User: The target is a helix-turn-helix domain-containing protein from Bacillus.

Target sequence: MLYFIHRHICQVCWRCIILCKKTTGEIIKEKRKKAKLTQKKLADMLGVSDSYISKIEKGKSLPSLKFLNNLADKLNVSIKYFF

Starting nanobody, numbered sequentially along the chain: ELQLVESGGGLVQAGGSLTVSCAASGDITNILAMGWSRQAPGKERELVAEIIFNGEIDYADTVKGRFTISRDNAKNTLYLQMNSLKPEDTAMYYCAAEQLVRGGRKQPHWGQGTQVTVSG

Co-folded model of the target and the binder:
Amino acid sequence: MLYFIHRHICQVCWRCIILCKKTTGEIIKEKRKKAKLTQKKLADMLGVSDSYISKIEKGKSLPSLKFLNNLADKLNVSIKYFF
Amino acid sequence: ELQLVESGGGLVQAGGSLTVSCAASGDITNILAMGWSRQAPGKERELVAEIIFNGEIDYADTVKGRFTISRDNAKNTLYLQMNSLKPEDTAMYYCAAEQLVRGGRKQPHWGQGTQVTVSG
Repeated sequence: MLYFIHRHICQVCWRCIILCKKTTGEIIKEKRKKAKLTQKKLADMLGVSDSYISKIEKGKSLPSLKFLNNLADKLNVSIKYFF
Repeated sequence: ELQLVESGGGLVQAGGSLTVSCAASGDITNILAMGWSRQAPGKERELVAEIIFNGEIDYADTVKGRFTISRDNAKNTLYLQMNSLKPEDTAMYYCAAEQLVRGGRKQPHWGQGTQVTVSG
């Protein structure tokens, strides 16, 4: 798996033998904090409720593929950023 | 529940072409990505090509310009068209998918593989 285009990190783990245990919600929280956004600010950007963002980050709701697309678009990043 | 079944492998001469297919069935919800990996005897499994649910495609450098990944969503089938084949492309080709499942975890799925043999 060392020859995968990303070479390392959690995205490589899902395609190879190395275990990556971060949930999608944990990744979203991590990347949101790196962007210095509150849950409220992110929710406003995406047109969703604060509660929905909180539930996704805690793993209590599963983000839809449409939500993931919108998230990537609003942050102007590749969707892989949240994998 | 998600099942992946590869087909289309075989013997082909160097410089030839071959297309392998992967039929997805069962629980096909929330598939984040699908792709092809390969493993030659005595070598580690390597990612060959990947397509994300949003249409983004990536290829290993060793196959760029020769291989084309595509997906027919109506048939839930993933394809890898392989052109200008070399003996070094000889390997077991595996279909893979990453599925988003309960709790927000990503669950990998693998098929059983289809053998591609390129003779010089």

Reply: All structures and binding effects here are a prediction model's presumably reasonable guesses, not measurements.

User: What does E50L/L100I do to the nanobody?

Reply: The model finds it less likely to bind. E50 in CDR2 originally lies against the target's F4 and forms a salt bridge with its K80, while L100 in CDR3 rests on target L62 and P63. The variant cannot be placed reliably. Losing the charge pair may hurt, as may isoleucine's different branching.

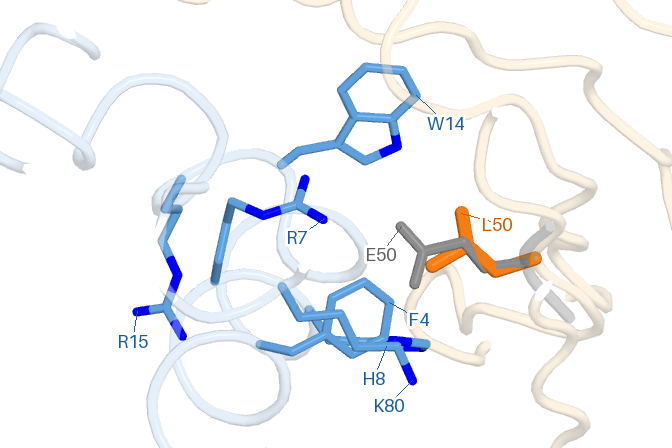
E50L near target F4, W14 and K80, with the old side chain gray, the new one orange and target residues blue. In every panel, a dashed line is a polar contact in that particular model; a bond that most other predictions lack is treated as absent in the text.

User: What about A33K/F53Y?

Reply: This variant is also less likely to bind, by the model. A33 in CDR1 has no stable partner, but F53 in CDR2 nestles among target L65, N69, I79 and F83. No dependable arrangement emerges afterward. A new charge and a hydroxyl may be costly near such an oily patch.

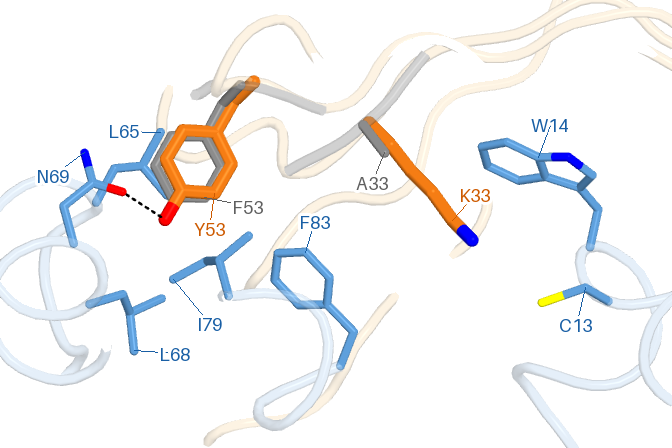
A33K/F53Y with target W14, L65, I79 and F83.

User: And I31W/G104V?

Reply: Binding is predicted to be less likely, so the starting sequence remains the working design. I31 only grazes target L65, whereas G104 hydrogen-bonds through its backbone to target T24. The variant's position is uncertain. Valine might strain a turn that suits glycine, or tryptophan might be too bulky.

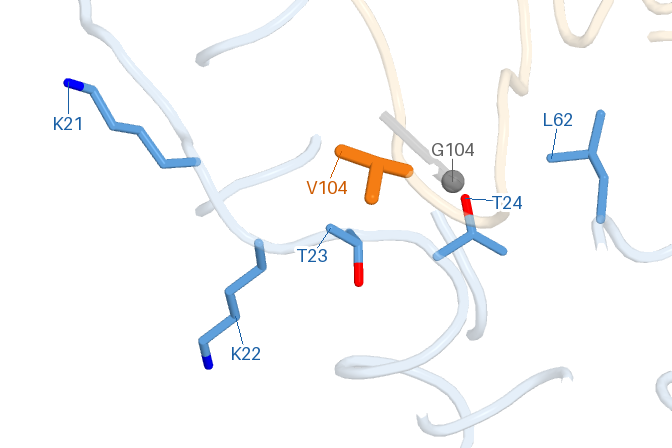
G104V laid onto the earlier design's pose, near target T23, T24 and L62.

User: What happens with E98L?

Reply: The model makes it more likely to bind, and it becomes the working design. E98 in CDR3 has no consistent contact, and leucine just brushes target I5 as the nanobody shifts. That touch explains little, though removing a charge near a hydrophobic surface could help.

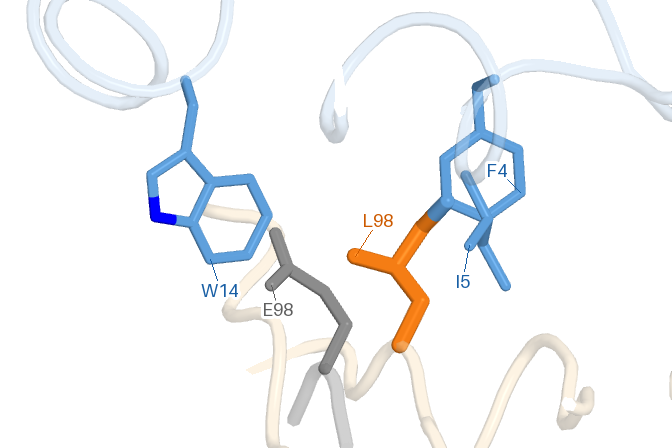
E98L with target F4, I5 and W14.

User: How does D58S/K106Y compare with that?

Reply: It is about as likely to bind, by the model, and is not kept. In CDR2, position 58 trades contact with target L2 for a hydrogen bond to target K80. In CDR3, K106 lies against target F83 and hydrogen-bonds to the backbone there and at K22. Tyrosine instead contacts target T23, T24, I27 and F83, bonding to T24 and the F82 backbone. The nanobody shifts, its L100 reaching target T24 while its G104 loses a bond there, so gains and losses may cancel.

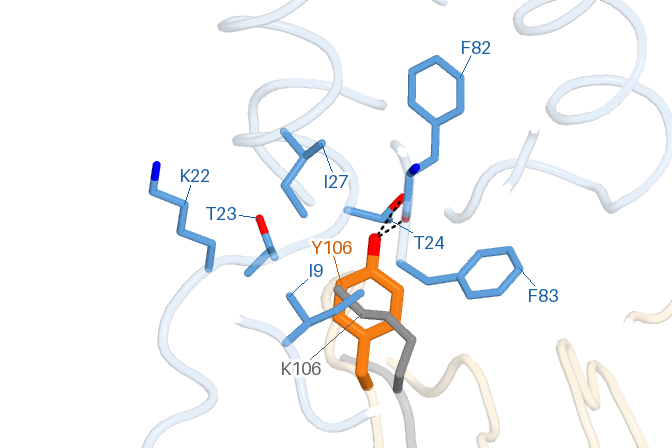
K106Y among target T23, T24, I27, F82 and F83.

User: What does A33F/N54F give?

Reply: A variant far less likely to bind, according to the model. In the working design, A33 skims target I5, and N54 in CDR2 skims target N69 and I79. Large rigid rings may not fit there, but there is no trustworthy complex to show whether either clashes.

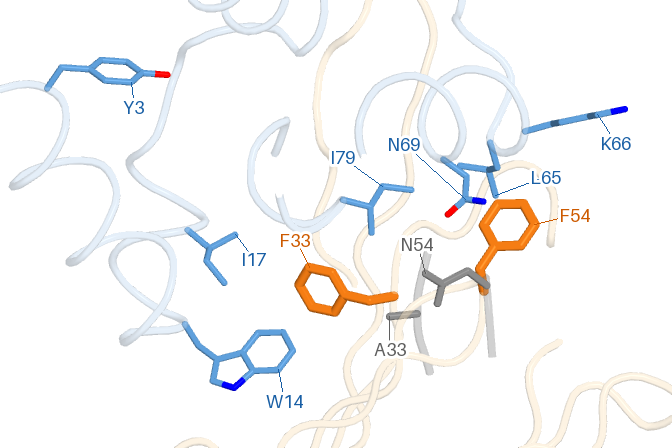
A33F/N54F with target W14, I17, N69 and I79.

User: And I52A/K106R?

Reply: This pair is predicted to be more likely to bind, and joins E98L in the working design. Shrinking I52 in CDR2 gives up target K80 but retains target F83. R106 preserves lysine's contacts, including the bonds to the target backbone at K22 and F83. Elsewhere, binder E50 meets target W14, N54 settles against target I79, and E56 hydrogen-bonds to target S78. Alanine may let CDR2 seat better, and arginine suits backbone carbonyls, but neither change is tested alone.

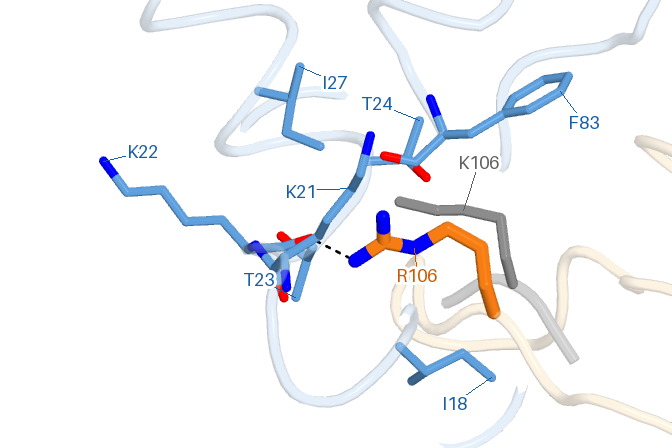
K106R with target K22, T24, I27 and F83.

User: How does A97H/L100E fare?

Reply: By the model, it is far less likely to bind. Beforehand, A97 in CDR3 lightly touches target W14, and L100 covers target L62 and P63. The variant has no reliable placement. Burying glutamate against those nonpolar residues is a plausible cost, and histidine may add crowding.

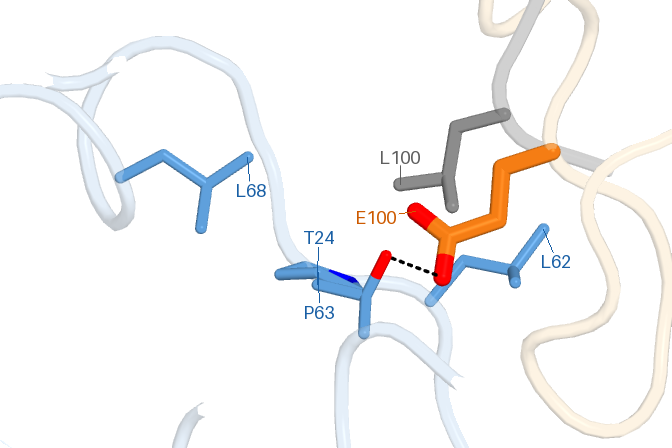
L100E with target T24, L62, P63 and L68.

User: What about F53L/R106L?

Reply: Predicted binding becomes far less likely, and the new contacts are uncertain. Leucine at 53 probably fills less of the patch formed by target L65, N69, I79 and F83. At 106, its side chain cannot donate arginine's hydrogen bonds to the target backbone. Either loss could account for the drop.

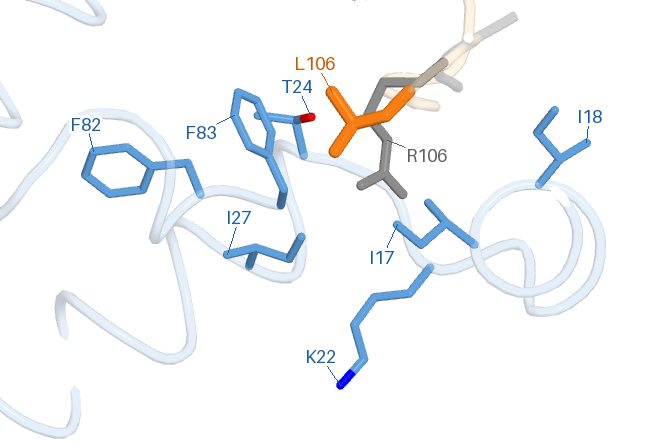
R106L with target K22, I27 and F83.

User: Does I57E matter?

Reply: The modelled chance of binding is essentially unchanged, and I57 stays. Neither side chain at this CDR2 position steadily engages the target, which may be why a charge is tolerated. Binder E50 loses its packing against target W14 without evident cost.

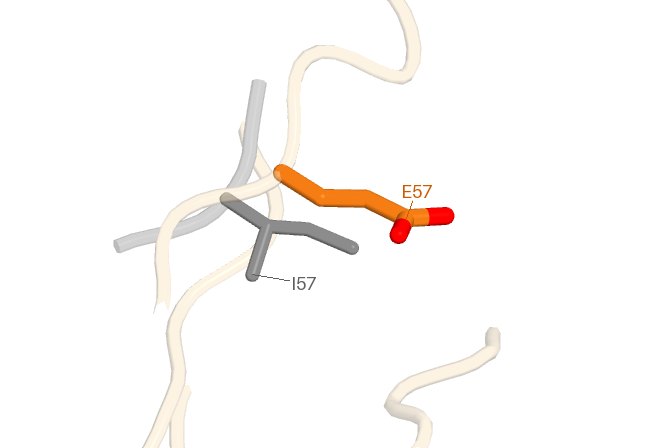
I57E, with no target residue near enough to draw.

User: What comes of N54T/R102F?

Reply: The model rates it less likely to bind. Threonine keeps asparagine's contact with target I79. R102 in CDR3 grazes target L62, and phenylalanine only grazes that residue and K60. The nanobody shifts, bringing E56 against target K80, but E50 and A96 lose target W14 and P108 loses target I18. Those distant losses may outweigh the gain.

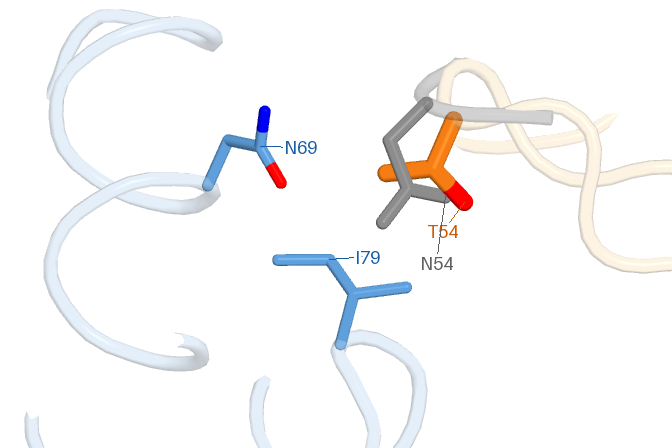
N54T beside target N69 and I79.

User: And G103L/G104L?

Reply: That variant is far less likely to bind in the prediction. G103 brushes target T23, G59 and L62, while L103 brushes only T23. L104 retains the backbone-to-backbone bond with target T24, loses glycine's other bond to it, and lies against target T24, I56, G59, L62 and P63 as the nanobody moves. The added packing does not explain the result; perhaps this CDR3 turn needs glycine's flexibility.

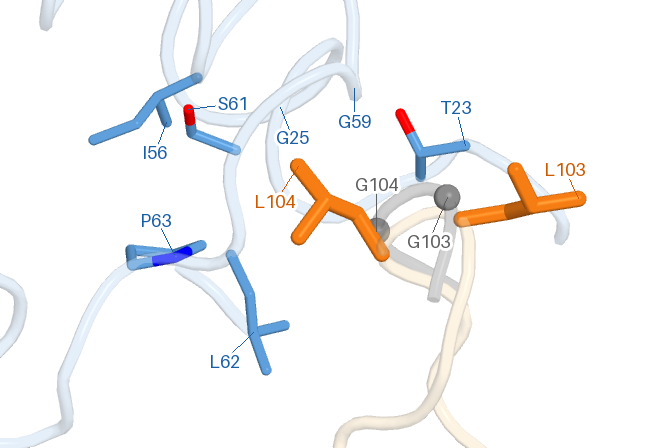
G103L/G104L with target T23, I56, G59, L62 and P63.

User: What does L100D/R106G do?

Reply: It leaves the nanobody far less likely to bind, by the model, with no convincing arrangement on the target. Aspartate puts a charge where leucine covers target L62 and P63. Glycine removes the side chain that reaches target K22 and F83, so CDR3 plausibly loses its hold at both places.

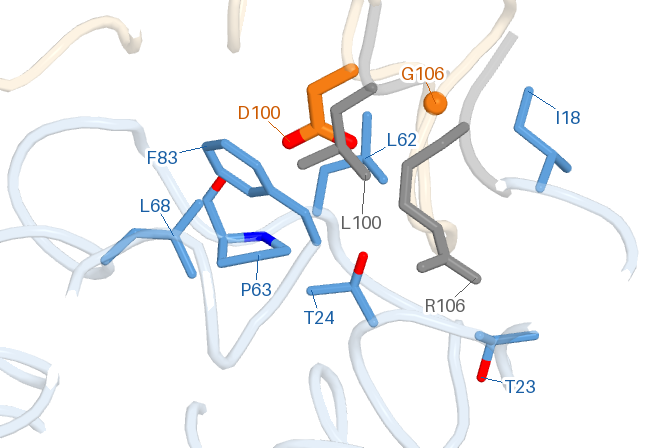
L100D/R106G laid onto the earlier design's pose, with target T24, L62, P63 and F83.

User: How about G103Y?

Reply: The model sees binding as about equally likely, and the change is not adopted. Tyrosine keeps glycine's faint contacts with target T23 and G59 but not L62. Since 103 accepts a large residue, the earlier double-leucine result may owe more to position 104.

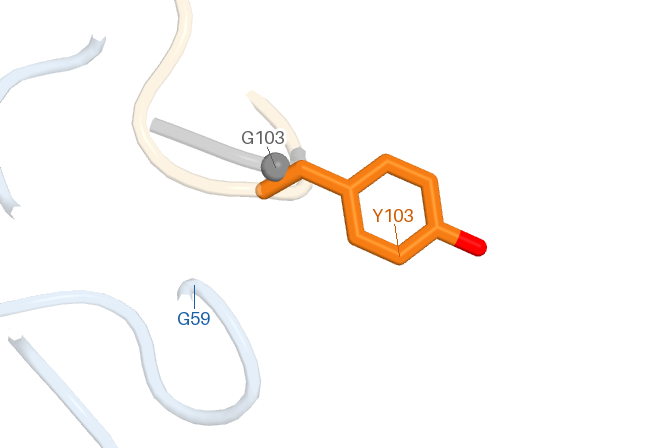
G103Y beside target G59.

User: And I31M/A96I?

Reply: This one is less likely to bind, the model suggests. Methionine skims target L65 just as I31 does. A96 in CDR3 sits against target W14, and isoleucine loses that contact despite being larger. A small residue may fit best there, although I31M could contribute.

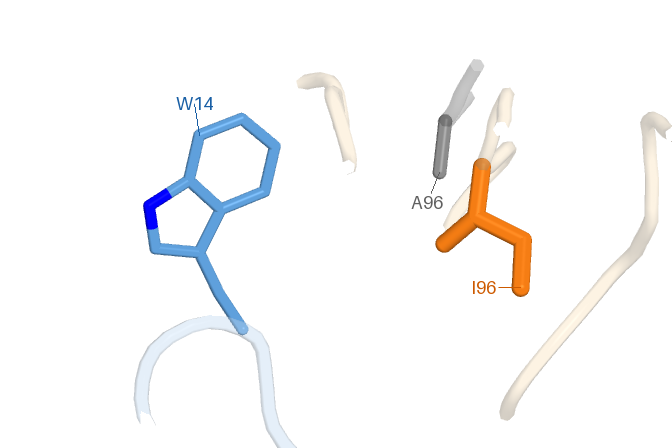
A96I beside target W14.

User: What is the effect of A97S?

Reply: The predicted likelihood of binding hardly moves, so A97 remains. Both alanine and serine only brush target W14, suggesting that a small hydroxyl has little to gain or disturb here.

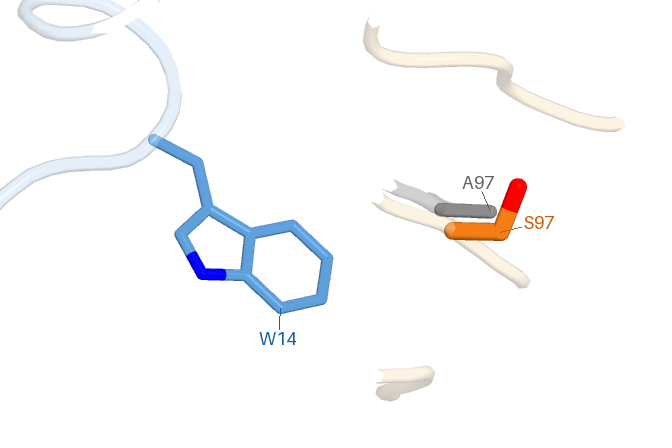
A97S beside target W14.

User: What about A33M/P108V?

Reply: The variant is more likely to bind, by the model, and both changes enter the working design. A33 by now rests on target W14, and methionine extends to V12, K80 and F83 as well. In CDR3, position 108 exchanges target I18 for W14 and I17. Binder F53 gains target L68 and R106 gains target I27, while E50 stops packing against target W14. Flexible, uncharged methionine may fill a space that lysine and phenylalanine suit poorly, but each comes with a second change, so valine may share the credit.

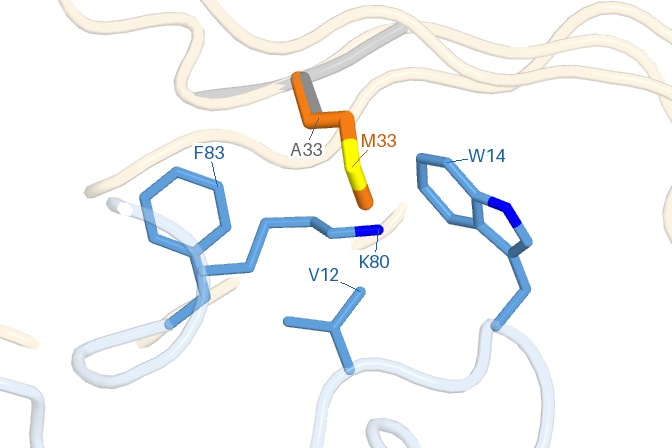
A33M with target V12, W14, K80 and F83.

User: Which design is best overall?

Reply: The one carrying A33M/I52A/E98L/K106R/P108V. The model finds it far more likely to bind than the start, with moderate confidence in its interface.

Final sequence: ELQLVESGGGLVQAGGSLTVSCAASGDITNILMMGWSRQAPGKERELVAEIAFNGEIDYADTVKGRFTISRDNAKNTLYLQMNSLKPEDTAMYYCAALQLVRGGRRQVHWGQGTQVTVSG

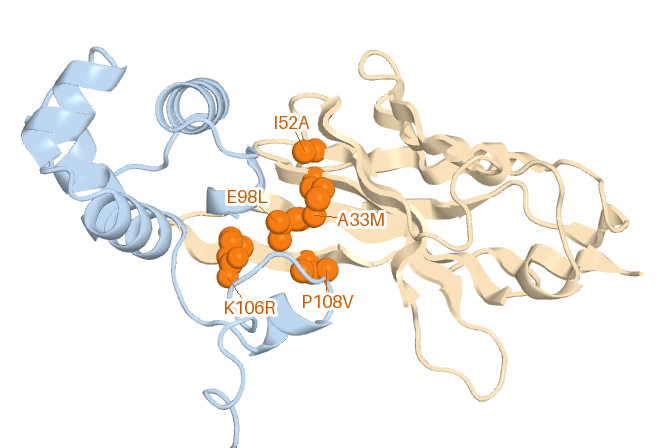
The final complex, with the target pale blue, the binder pale orange and side chains that differ from the start as orange spheres.

User: What does this target want from a binder?

Reply: The predictions favor nonpolar cover for the target's W14, I17 and F83, supplied collectively by the binder's L32, M33, A52, A96, L98, V108 and W110. Of the retained changes, only E98L shows its benefit alone. They also favor aromatic F53 against the target's L65, L68 and I79, and L100 over its L62 and P63.

Polar contacts complete the modelled interface. Binder E50 and D58 form salt bridges with target K80, E56 bonds to target S78, G104 pairs with the backbone of target T24, and R106 offers a long hydrogen-bond donor to the backbone of target F83.

The predictions argue against acidic residues at 100, losing the donor at 106, replacing E50 or F53, lysine or phenylalanine at 33, and bulk at 96 or 104, though each warning rests on paired changes. Positions 57, 97 and 103 tolerate the single changes tried, with no clear predicted gain.